A tryptophan stands out from a helix of the DUF433 domain-containing protein of Fimbriimonas ginsengisoli, beside the surface where a nanobody is modelled to sit.

Target sequence: MGGVPCVRATRIPVWLLVSFRRQGLADGELLRAYPQLDASDLLAVWSYYAGHSQQIDSQIEAQAAEDLIG

Starting nanobody: QVQLVESGGSLVQPGGSLRLSCAASGRTSIPYSMGWFRQAPGKEREFVAAISWISGTTNYADSAKGRFTLSRDNTKNTVYLQMNSLKPDDTAVYYCAASYHYGRTGPRGRYDYWGQGTQVTVSS

The predicted pose of the binder on its target:
Amino acid sequence: MGGVPCVRATRIPVWLLVSFRRQGLADGELLRAYPQLDASDLLAVWSYYAGHSQQIDSQIEAQAAEDLIG
Amino acid sequence: QVQLVESGGSLVQPGGSLRLSCAASGRTSIPYSMGWFRQAPGKEREFVAAISWISGTTNYADSAKGRFTLSRDNTKNTVYLQMNSLKPDDTAVYYCAASYHYGRTGPRGRYDYWGQGTQVTVSS
């Protein structure tokens, strides 16, 4: 498996943004946290996730396993 | 640049309770994890507890389990440490720590930023 999908021209992984959304952060909070992104970038991220959910979910689960190990 | 601002350190009697808070400011990005370490005089800094913004997982040191509870406020990049049943051995400077890198969240984590510390003293 190669590198993780990222938002265009940035090094912000799609799985990371999806993870934050799962933890309850709204689009506005994400845009404030990552000023290089705009609303269309987030729409593209959510659309990409909808089409690649298994891949992205696997990446999130891998990080969650690291957090559990501590 | 990120600043971590701790508050809530105080003098309390054995058996008492304290609530520490730490807010990350100076940078709008979301920390991947935040937690607490402590250092008593003459001892090495030791892990107390940490929570992940990615998974929500909380890790506690054995000395904290059952007495301390870590929680977070997603909207403020803030963590809270509720400390109950305090003992003299809990006397220390408590440091907030934050990570903005992927990786482990617990005692083996790498924390990028540290607060100045807040003194907790448990004494009669």
């Amino acid at each position: 498996m190669g590198g993780v999908p990222c938002v265009r021209a940035t090094r912000i992984p799609v799985w990371l943004l999806v993870s934050f959304r799962r933890q309850g952060l709204a689009d506005g909070e994400l845009l404030r946290a990552y000023p290089q992104l705009d609303a269309s970038d987030l729409l593209a991220v959510w659309s990409y996730y909808a089409g690649h959910s298994q891949q992205i979910d696997s990446q999130i689960e891998a990080q969650a396993a690291e957090d559990l190990i501590g | 640049q990120v600043q971590l601002v701790e508050s809530g350190g105080s003098l309390v009697q054995p058996g008492g309770s304290l609530r520490l808070s730490c807010a990350a400011s100076g940078r709008t990005s979301i920390p991947y994890s935040m937690g607490w370490f402590r250092q008593a005089p003459g001892k090495e800094r030791e892990f107390v507890a940490a929570i992940s913004w990615i998974s929500g997982t909380t890790n506690y040191a054995d000395s904290a389990k059952g007495r301390f509870t870590l929680s977070r406020d997603n909207t403020k990049n803030t963590v809270y440490l509720q400390m109950n049943s305090l003992k003299p051995d809990d006397t220390a400077v408590y440091y907030c720590a934050a990570s903005y890198h992927y990786g482990r969240t617990g005692p083996r984590g790498r924390y990028d930023y540290w607060g100045q510390g807040t003194q907790v003293t448990v004494s009669s």

Structures and outcomes alike are computed, not measured: each change in binding is a prediction from a modelled interface. Numbering runs sequentially along each chain, with no antibody scheme. Every edit is to the nanobody, and the parent sequence is the best design so far.

Q: How does the starting sequence fare with S29→G in CDR1 and G103→L and P107→I in CDR3?

A: The design scores below the parent sequence. Originally, G103's backbone hydrogen-bonds to target Q63, while S29 and P107 only graze target A33 and G70. The variant has no reliable pose, though exchanging glycines and prolines may disturb loop shape.

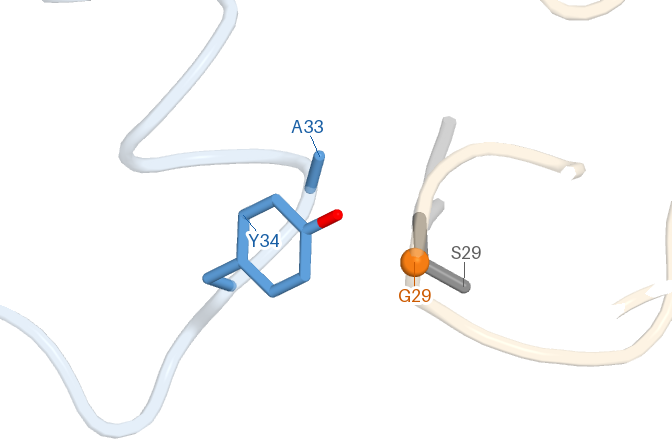
S29→G near target A33 and Y34, with the old side chain gray, the new orange and target residues blue. Throughout, dashed lines are the polar contacts of just the one model drawn; the description keeps to bonds found in a majority of the models.

Q: What do T28→Y in CDR1, S52→V in CDR2 and T105→V in CDR3 do?

A: They are predicted to impair binding. T28 hydrogen-bonds to the backbone of target R32, and S52 and T105 to target D67. Valine has no hydroxyl to offer that aspartate, a possible cost, but the new placement is too uncertain to tell.

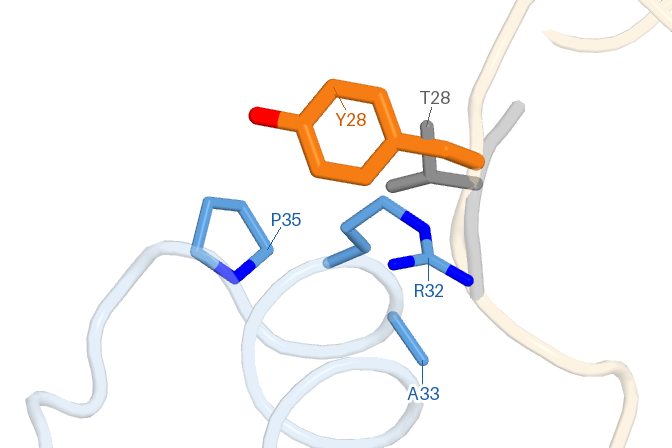
T28→Y near target R32, A33 and P35.

Q: What about S52→Q with R104→F in CDR3?

A: Predicted affinity is lower. Phenylalanine cannot keep R104's salt bridge to target E66, and glutamine may be ill-shaped for serine's bond to target D67. No dependable pose emerges to test either idea.

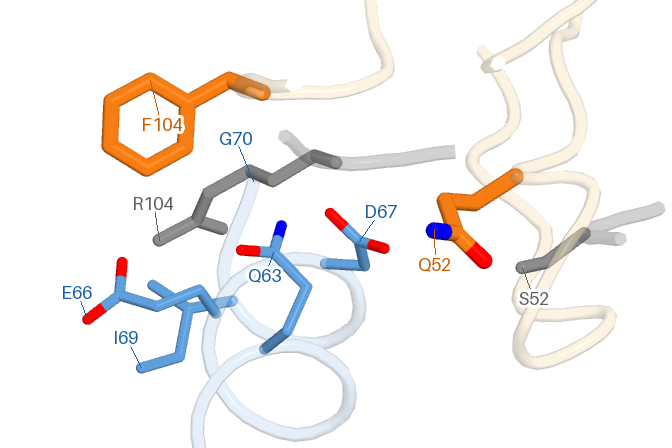
R104→F and S52→Q near target Q63, E66, D67, I69 and G70.

Q: What follows from I30→R in CDR1, G56→F in CDR2 and T105→P?

A: These edits are expected to reduce affinity, and the model cannot place the variant with confidence. I30 lies against target F20, L25 and A33, a greasy patch that probably suits a charge poorly. Proline also removes T105's hydroxyl, while G56 only brushes target Q23.

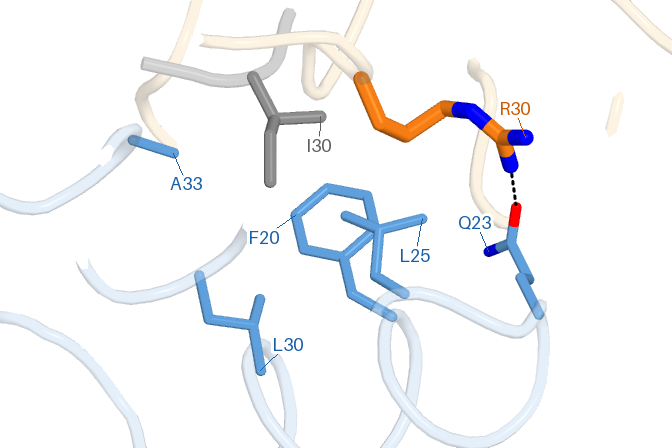
I30→R near target F20, L25 and A33.

Q: How does I30→F fare alongside I54→V and T57→H in CDR2?

A: This design scores above the parent sequence and replaces it. F30 covers target F20, L25 and A33 as isoleucine did, perhaps more fully. The smaller V54 trades target L16 for W15, keeping its contact with Q63 and its backbone bond to Q23. H57, like threonine, rests on target D67 and L68.

Elsewhere, T28 and S29 gain hydrogen bonds to the backbone of target A33, while Y32 leaves target F20 and T105 loses its bond. The edits arrive together, so none earns the credit alone.

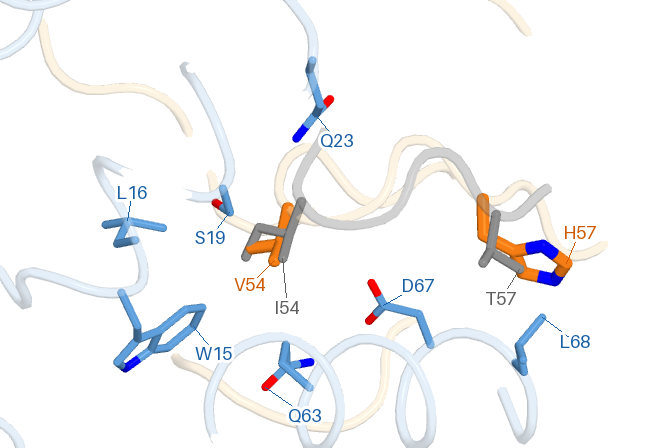
I54→V and T57→H near target W15, L16, Q63, D67 and L68.

Q: What happens with S29→E, G56→N and Y102→M in CDR3?

A: The combination is predicted to improve binding and becomes the parent sequence. E29 keeps serine's backbone bond to target A33 and its contact with Y34, and N56 still only skims target Q23. M102 stays on target W15 but gives up tyrosine's contact with P13, and T105 regains its bond to target D67. Flexible methionine may fit the tryptophan well, but the contacts explain little of the gain.

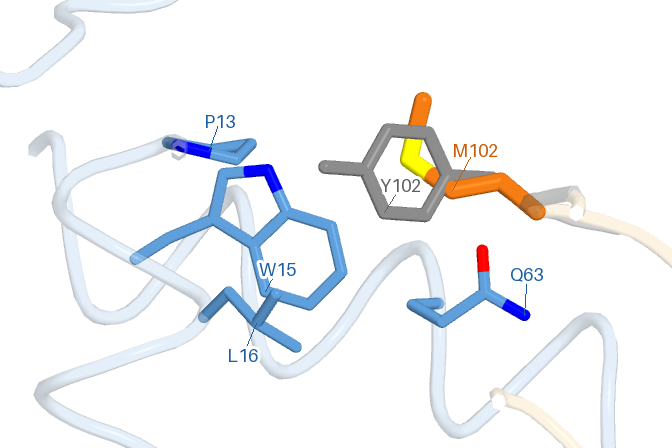
Y102→M near target P13, W15 and L16.

Q: What is the effect of S52→H with T105→H?

A: The pair is expected to enhance affinity, and both edits pass into the parent sequence. Where serine bonded to target D67, H52 bonds to that residue's backbone and lies against D67 and G70. H105 makes no lasting contact, so threonine's bond appears dispensable here.

S55 adds a backbone bond to target D67, N59 moves its bond to the backbone of target L68, and R104 shifts its packing from target G70 to I69. The nanobody may be seated better on the end of this helix, where backbone carbonyls are typically free to accept hydrogen bonds.

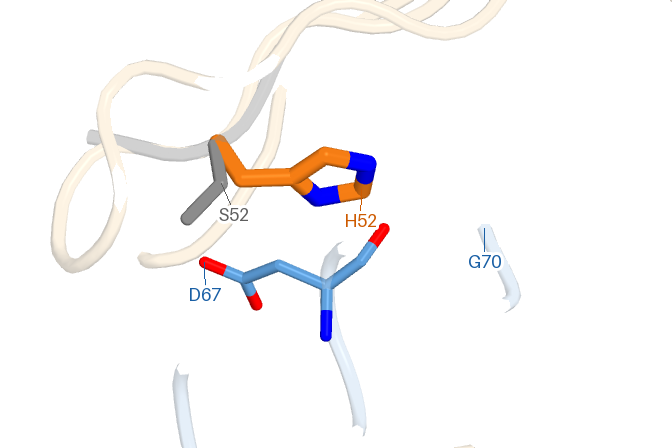
S52→H near target D67 and G70.

Q: How do V54→L and N59→R in CDR2 compare?

A: Predicted affinity is much lower. L54 keeps target W15 and reaches L16, S19 and F20, but leaves Q63. R59 rests on target L68 without asparagine's backbone bond, and H52 loses its bond to target D67. New packing appears around target L68 and I69, yet apparently does not make up for the lost bonds.

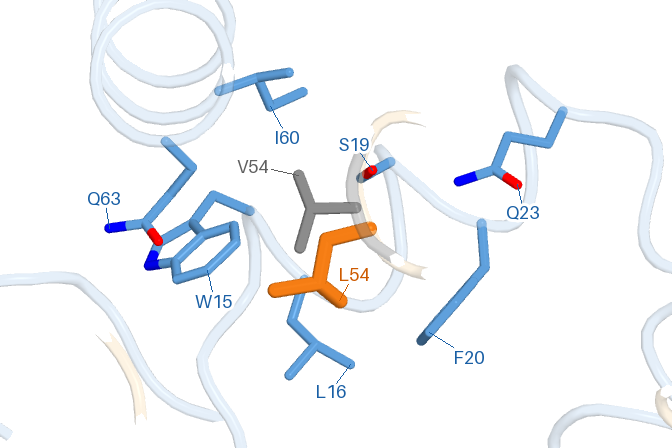
V54→L near target W15, L16, S19, F20 and Q63.

Q: What comes of T28→I and Y32→R in CDR1 with S55→R in CDR2?

A: The design scores far below the parent sequence, with no trustworthy pose. Isoleucine lacks T28's hydroxyl for the backbone of target A33, and R32 puts a charge where tyrosine meets target L16. Arginine could pair with target D67, but may not fit where little S55 nestles against it and A64.

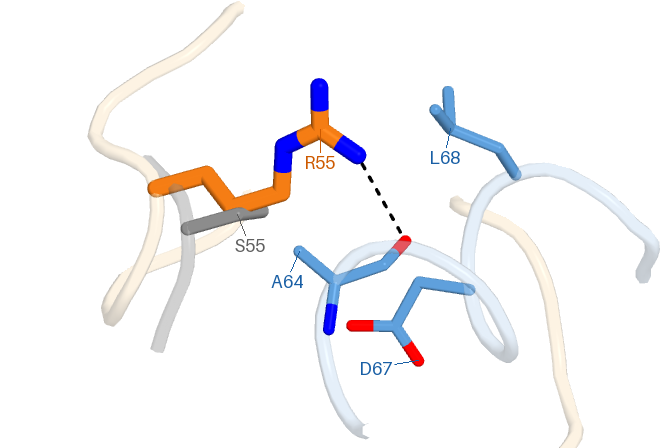
S55→R near target A64, D67 and L68.

Q: And T28→I with V54→M and N59→H?

A: These are predicted to impair binding severely. T28's hydroxyl goes again, a longer side chain replaces valine between target W15 and Q63, and N59's bond to target L68 is put at risk. The pose is unresolved, leaving the cause open.

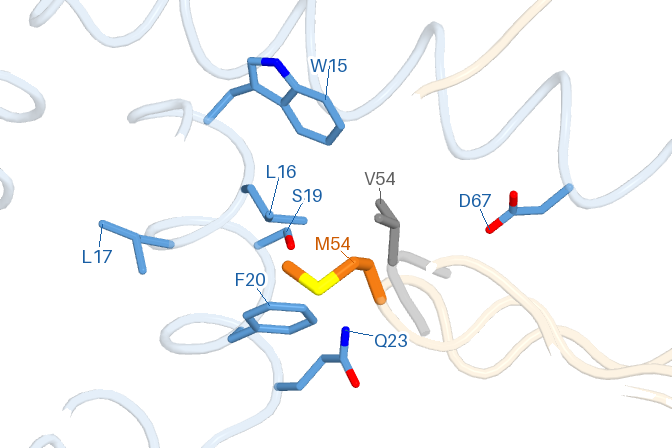
V54→M, laid onto the parent's pose, near target W15, L16, F20 and Q23.

Q: What results from V54→L with Y100→E and M102→Y in CDR3?

A: A large drop in affinity is expected, and no convincing pose is found. V54 and M102 both touch target W15, so enlarging both may crowd it. Y100 has no stable target contact, though it could support the loop.

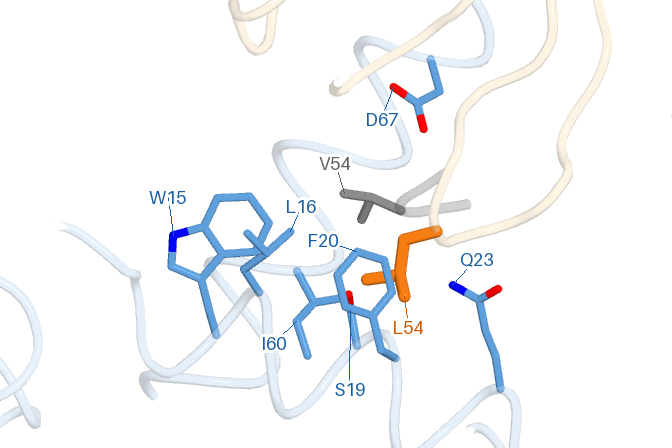
V54→L, laid onto the parent's pose, near target W15, L16, S19 and F20.

Q: What if F30→I, Y32→V and N59→S are combined?

A: The variant scores well below the parent sequence and cannot be placed reliably. F30 spans target F20, L25, A33 and Y34, and Y32 covers target L16. Smaller side chains may leave this surface underfilled, and serine may fall short of the backbone of target L68.

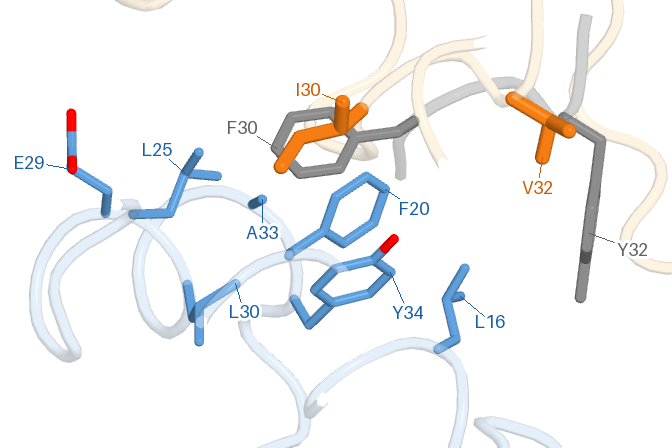
F30→I and Y32→V near target L16, F20, L25, A33 and Y34.

Q: How does the nanobody respond to E29→V, V54→Y and H57→W?

A: Its predicted affinity falls sharply. Valine could in principle keep E29's backbone bond to target A33, so the larger rings beside target W15 and L68 are plausible culprits. Without a settled pose, that remains a guess.

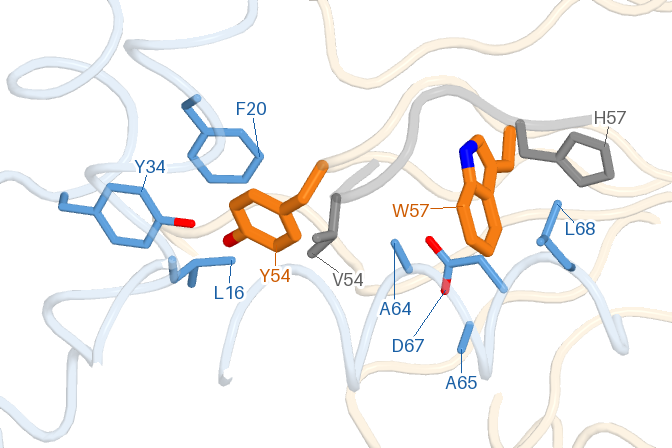
V54→Y and H57→W, laid onto the parent's pose, near target L16, F20, D67 and L68.

Q: What do T28→R and Y32→S do together?

A: They are expected to reduce affinity greatly. R28 abandons threonine's hold on target A33 for the backbone of target R32 and the ring of P35. S32 no longer reaches target L16. M102 picks up that leucine, but seems a poor substitute for the aromatic cover.

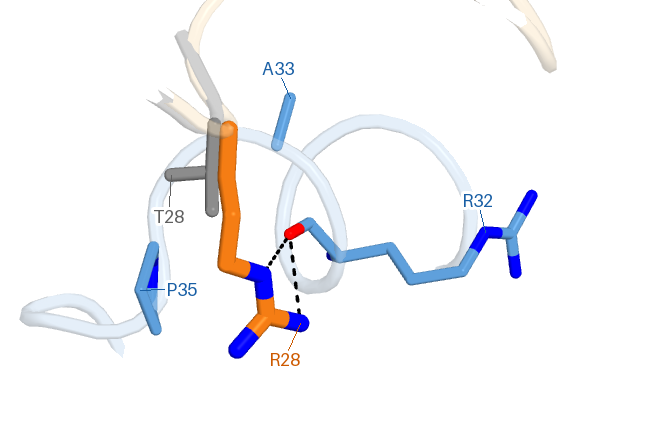
T28→R near target R32, A33 and P35.

Q: What about restoring three starting residues through E29→S, F30→I and M102→Y?

A: The design scores far below the parent sequence. S29 keeps the backbone bond to target A33 but loses Y34, and I30 loses target L25 and Y34. Y102 touches target W15 and Q63, while H52 and N59 lose their bonds to the target backbone. The hold appears to loosen at both ends of the site.

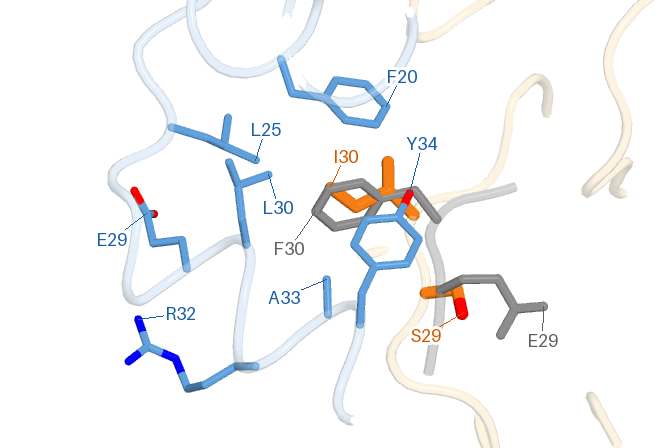
F30→I and E29→S near target F20, L25, A33 and Y34.

Q: Where do V54→I, G103→N and R104→G lead?

A: To much lower predicted affinity. I54 reproduces valine's contacts, and N103 grazes target E66 instead of Q63. G104 gives up arginine's packing on target I69 and its bond to the backbone of G70. H52 and N59 also lose their bonds, suggesting that R104 may help steady this region.

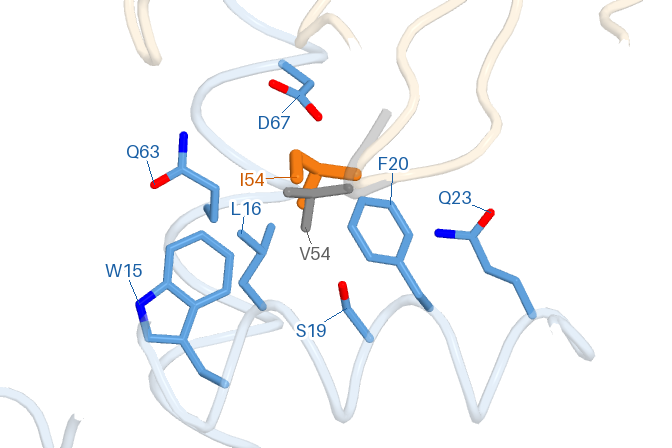
V54→I near target W15, Q23 and Q63.

Q: What is the outcome of H52→R with R104→Y?

A: The pair is predicted to impair binding greatly. R52 forms a salt bridge with target D67 and a hydrogen bond to Q63, but drops histidine's backbone bond and its contact with G70. Y104 still bonds to target G70 but leaves I69. V54 slips off target Q63 and S55 off A64, so the charge pairing may come at the expense of CDR2's fit.

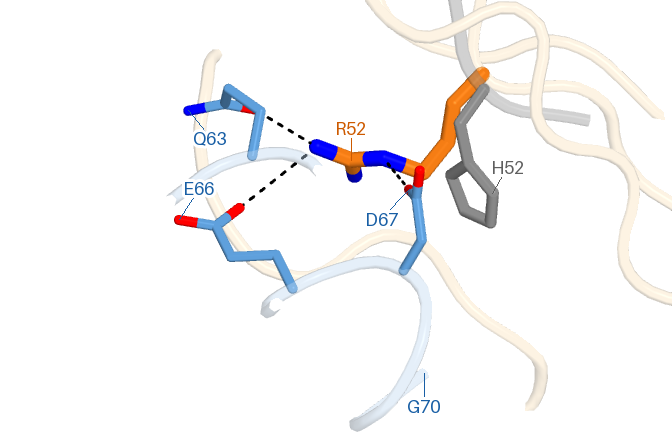
H52→R near target Q63, E66, D67 and G70.

Q: How do N56→Y and R104→K fare?

A: They are expected to reduce affinity substantially. Y56, like asparagine, hardly meets target Q23. K104 keeps the charge but lies on target E66, away from I69 and G70, and the H52 and N59 bonds vanish again. Arginine's reach and forked tip may matter more than charge alone.

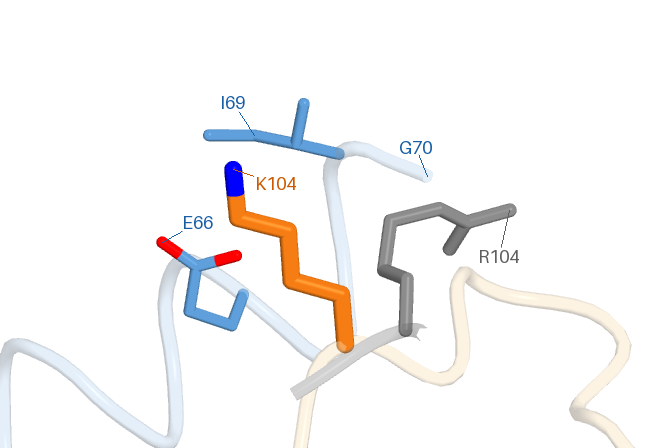
R104→K near target E66, I69 and G70.

Q: What do H52→S, S55→F and M102→Y produce?

A: A design that scores below the parent sequence. S52 bonds to target D67 but loses G70. F55 spreads over target W15, I60, Q63, A64 and D67, without serine's hydrogen bonds. Y102 moves from target W15 to P13 and L16, Y32 swings from L16 to Q63 and D67, and N59 releases target L68. The wider packing apparently fails to repay this rearrangement.

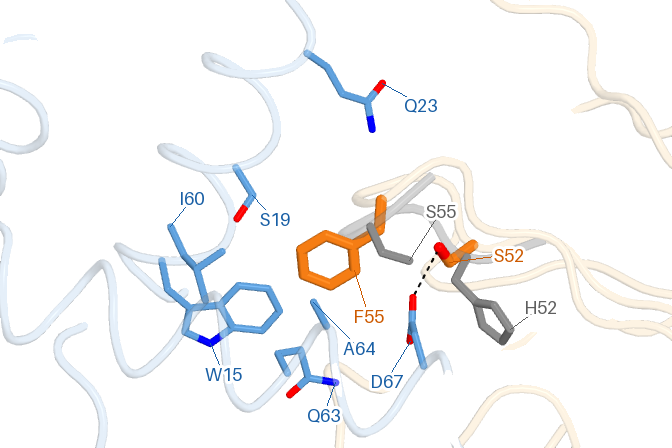
S55→F and H52→S near target W15, I60, Q63, A64 and D67.

The best design carries S29→E, I30→F, S52→H, I54→V, G56→N, T57→H, Y102→M and T105→H. It scores far above the start, although its modelled interface is only moderately confident.

Final nanobody: QVQLVESGGSLVQPGGSLRLSCAASGRTEFPYSMGWFRQAPGKEREFVAAIHWVSNHTNYADSAKGRFTLSRDNTKNTVYLQMNSLKPDDTAVYYCAASYHMGRHGPRGRYDYWGQGTQVTVSS

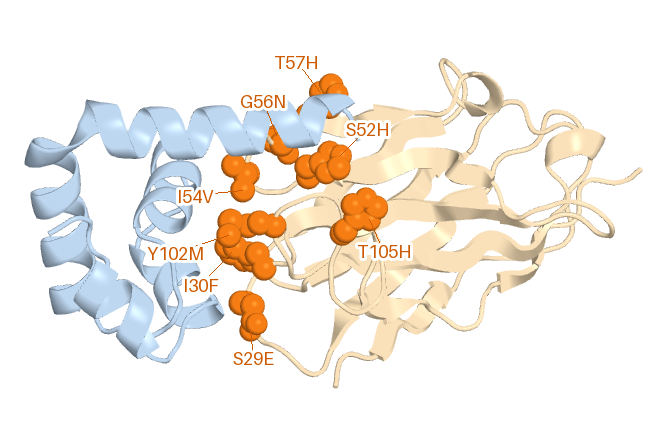
The final complex, with the target pale blue, the nanobody pale orange and the changed side chains as orange spheres.

Since no edit is tested alone, the preferences that emerge are inferences. In CDR1, the predictions favor aromatic cover, with F30 on the target's F20, L25, A33 and Y34 patch and Y32 on target L16, plus a small hydroxyl at 28 for the backbone of target A33. Around target W15 they favor compact V54 and flexible M102, while the backbones of W53 and V54 and framework R72 bond to target Q23.

At the target's C-terminal end, they favor small, polar S55 against D67, H57 on L68, and H52, N59 and R104 as hydrogen-bond partners for the backbone of target D67, L68 and G70. They weigh against shrinking or charging positions 30 and 32, enlarging 54 or 55, and trading those backbone bonds for extra packing or a salt bridge.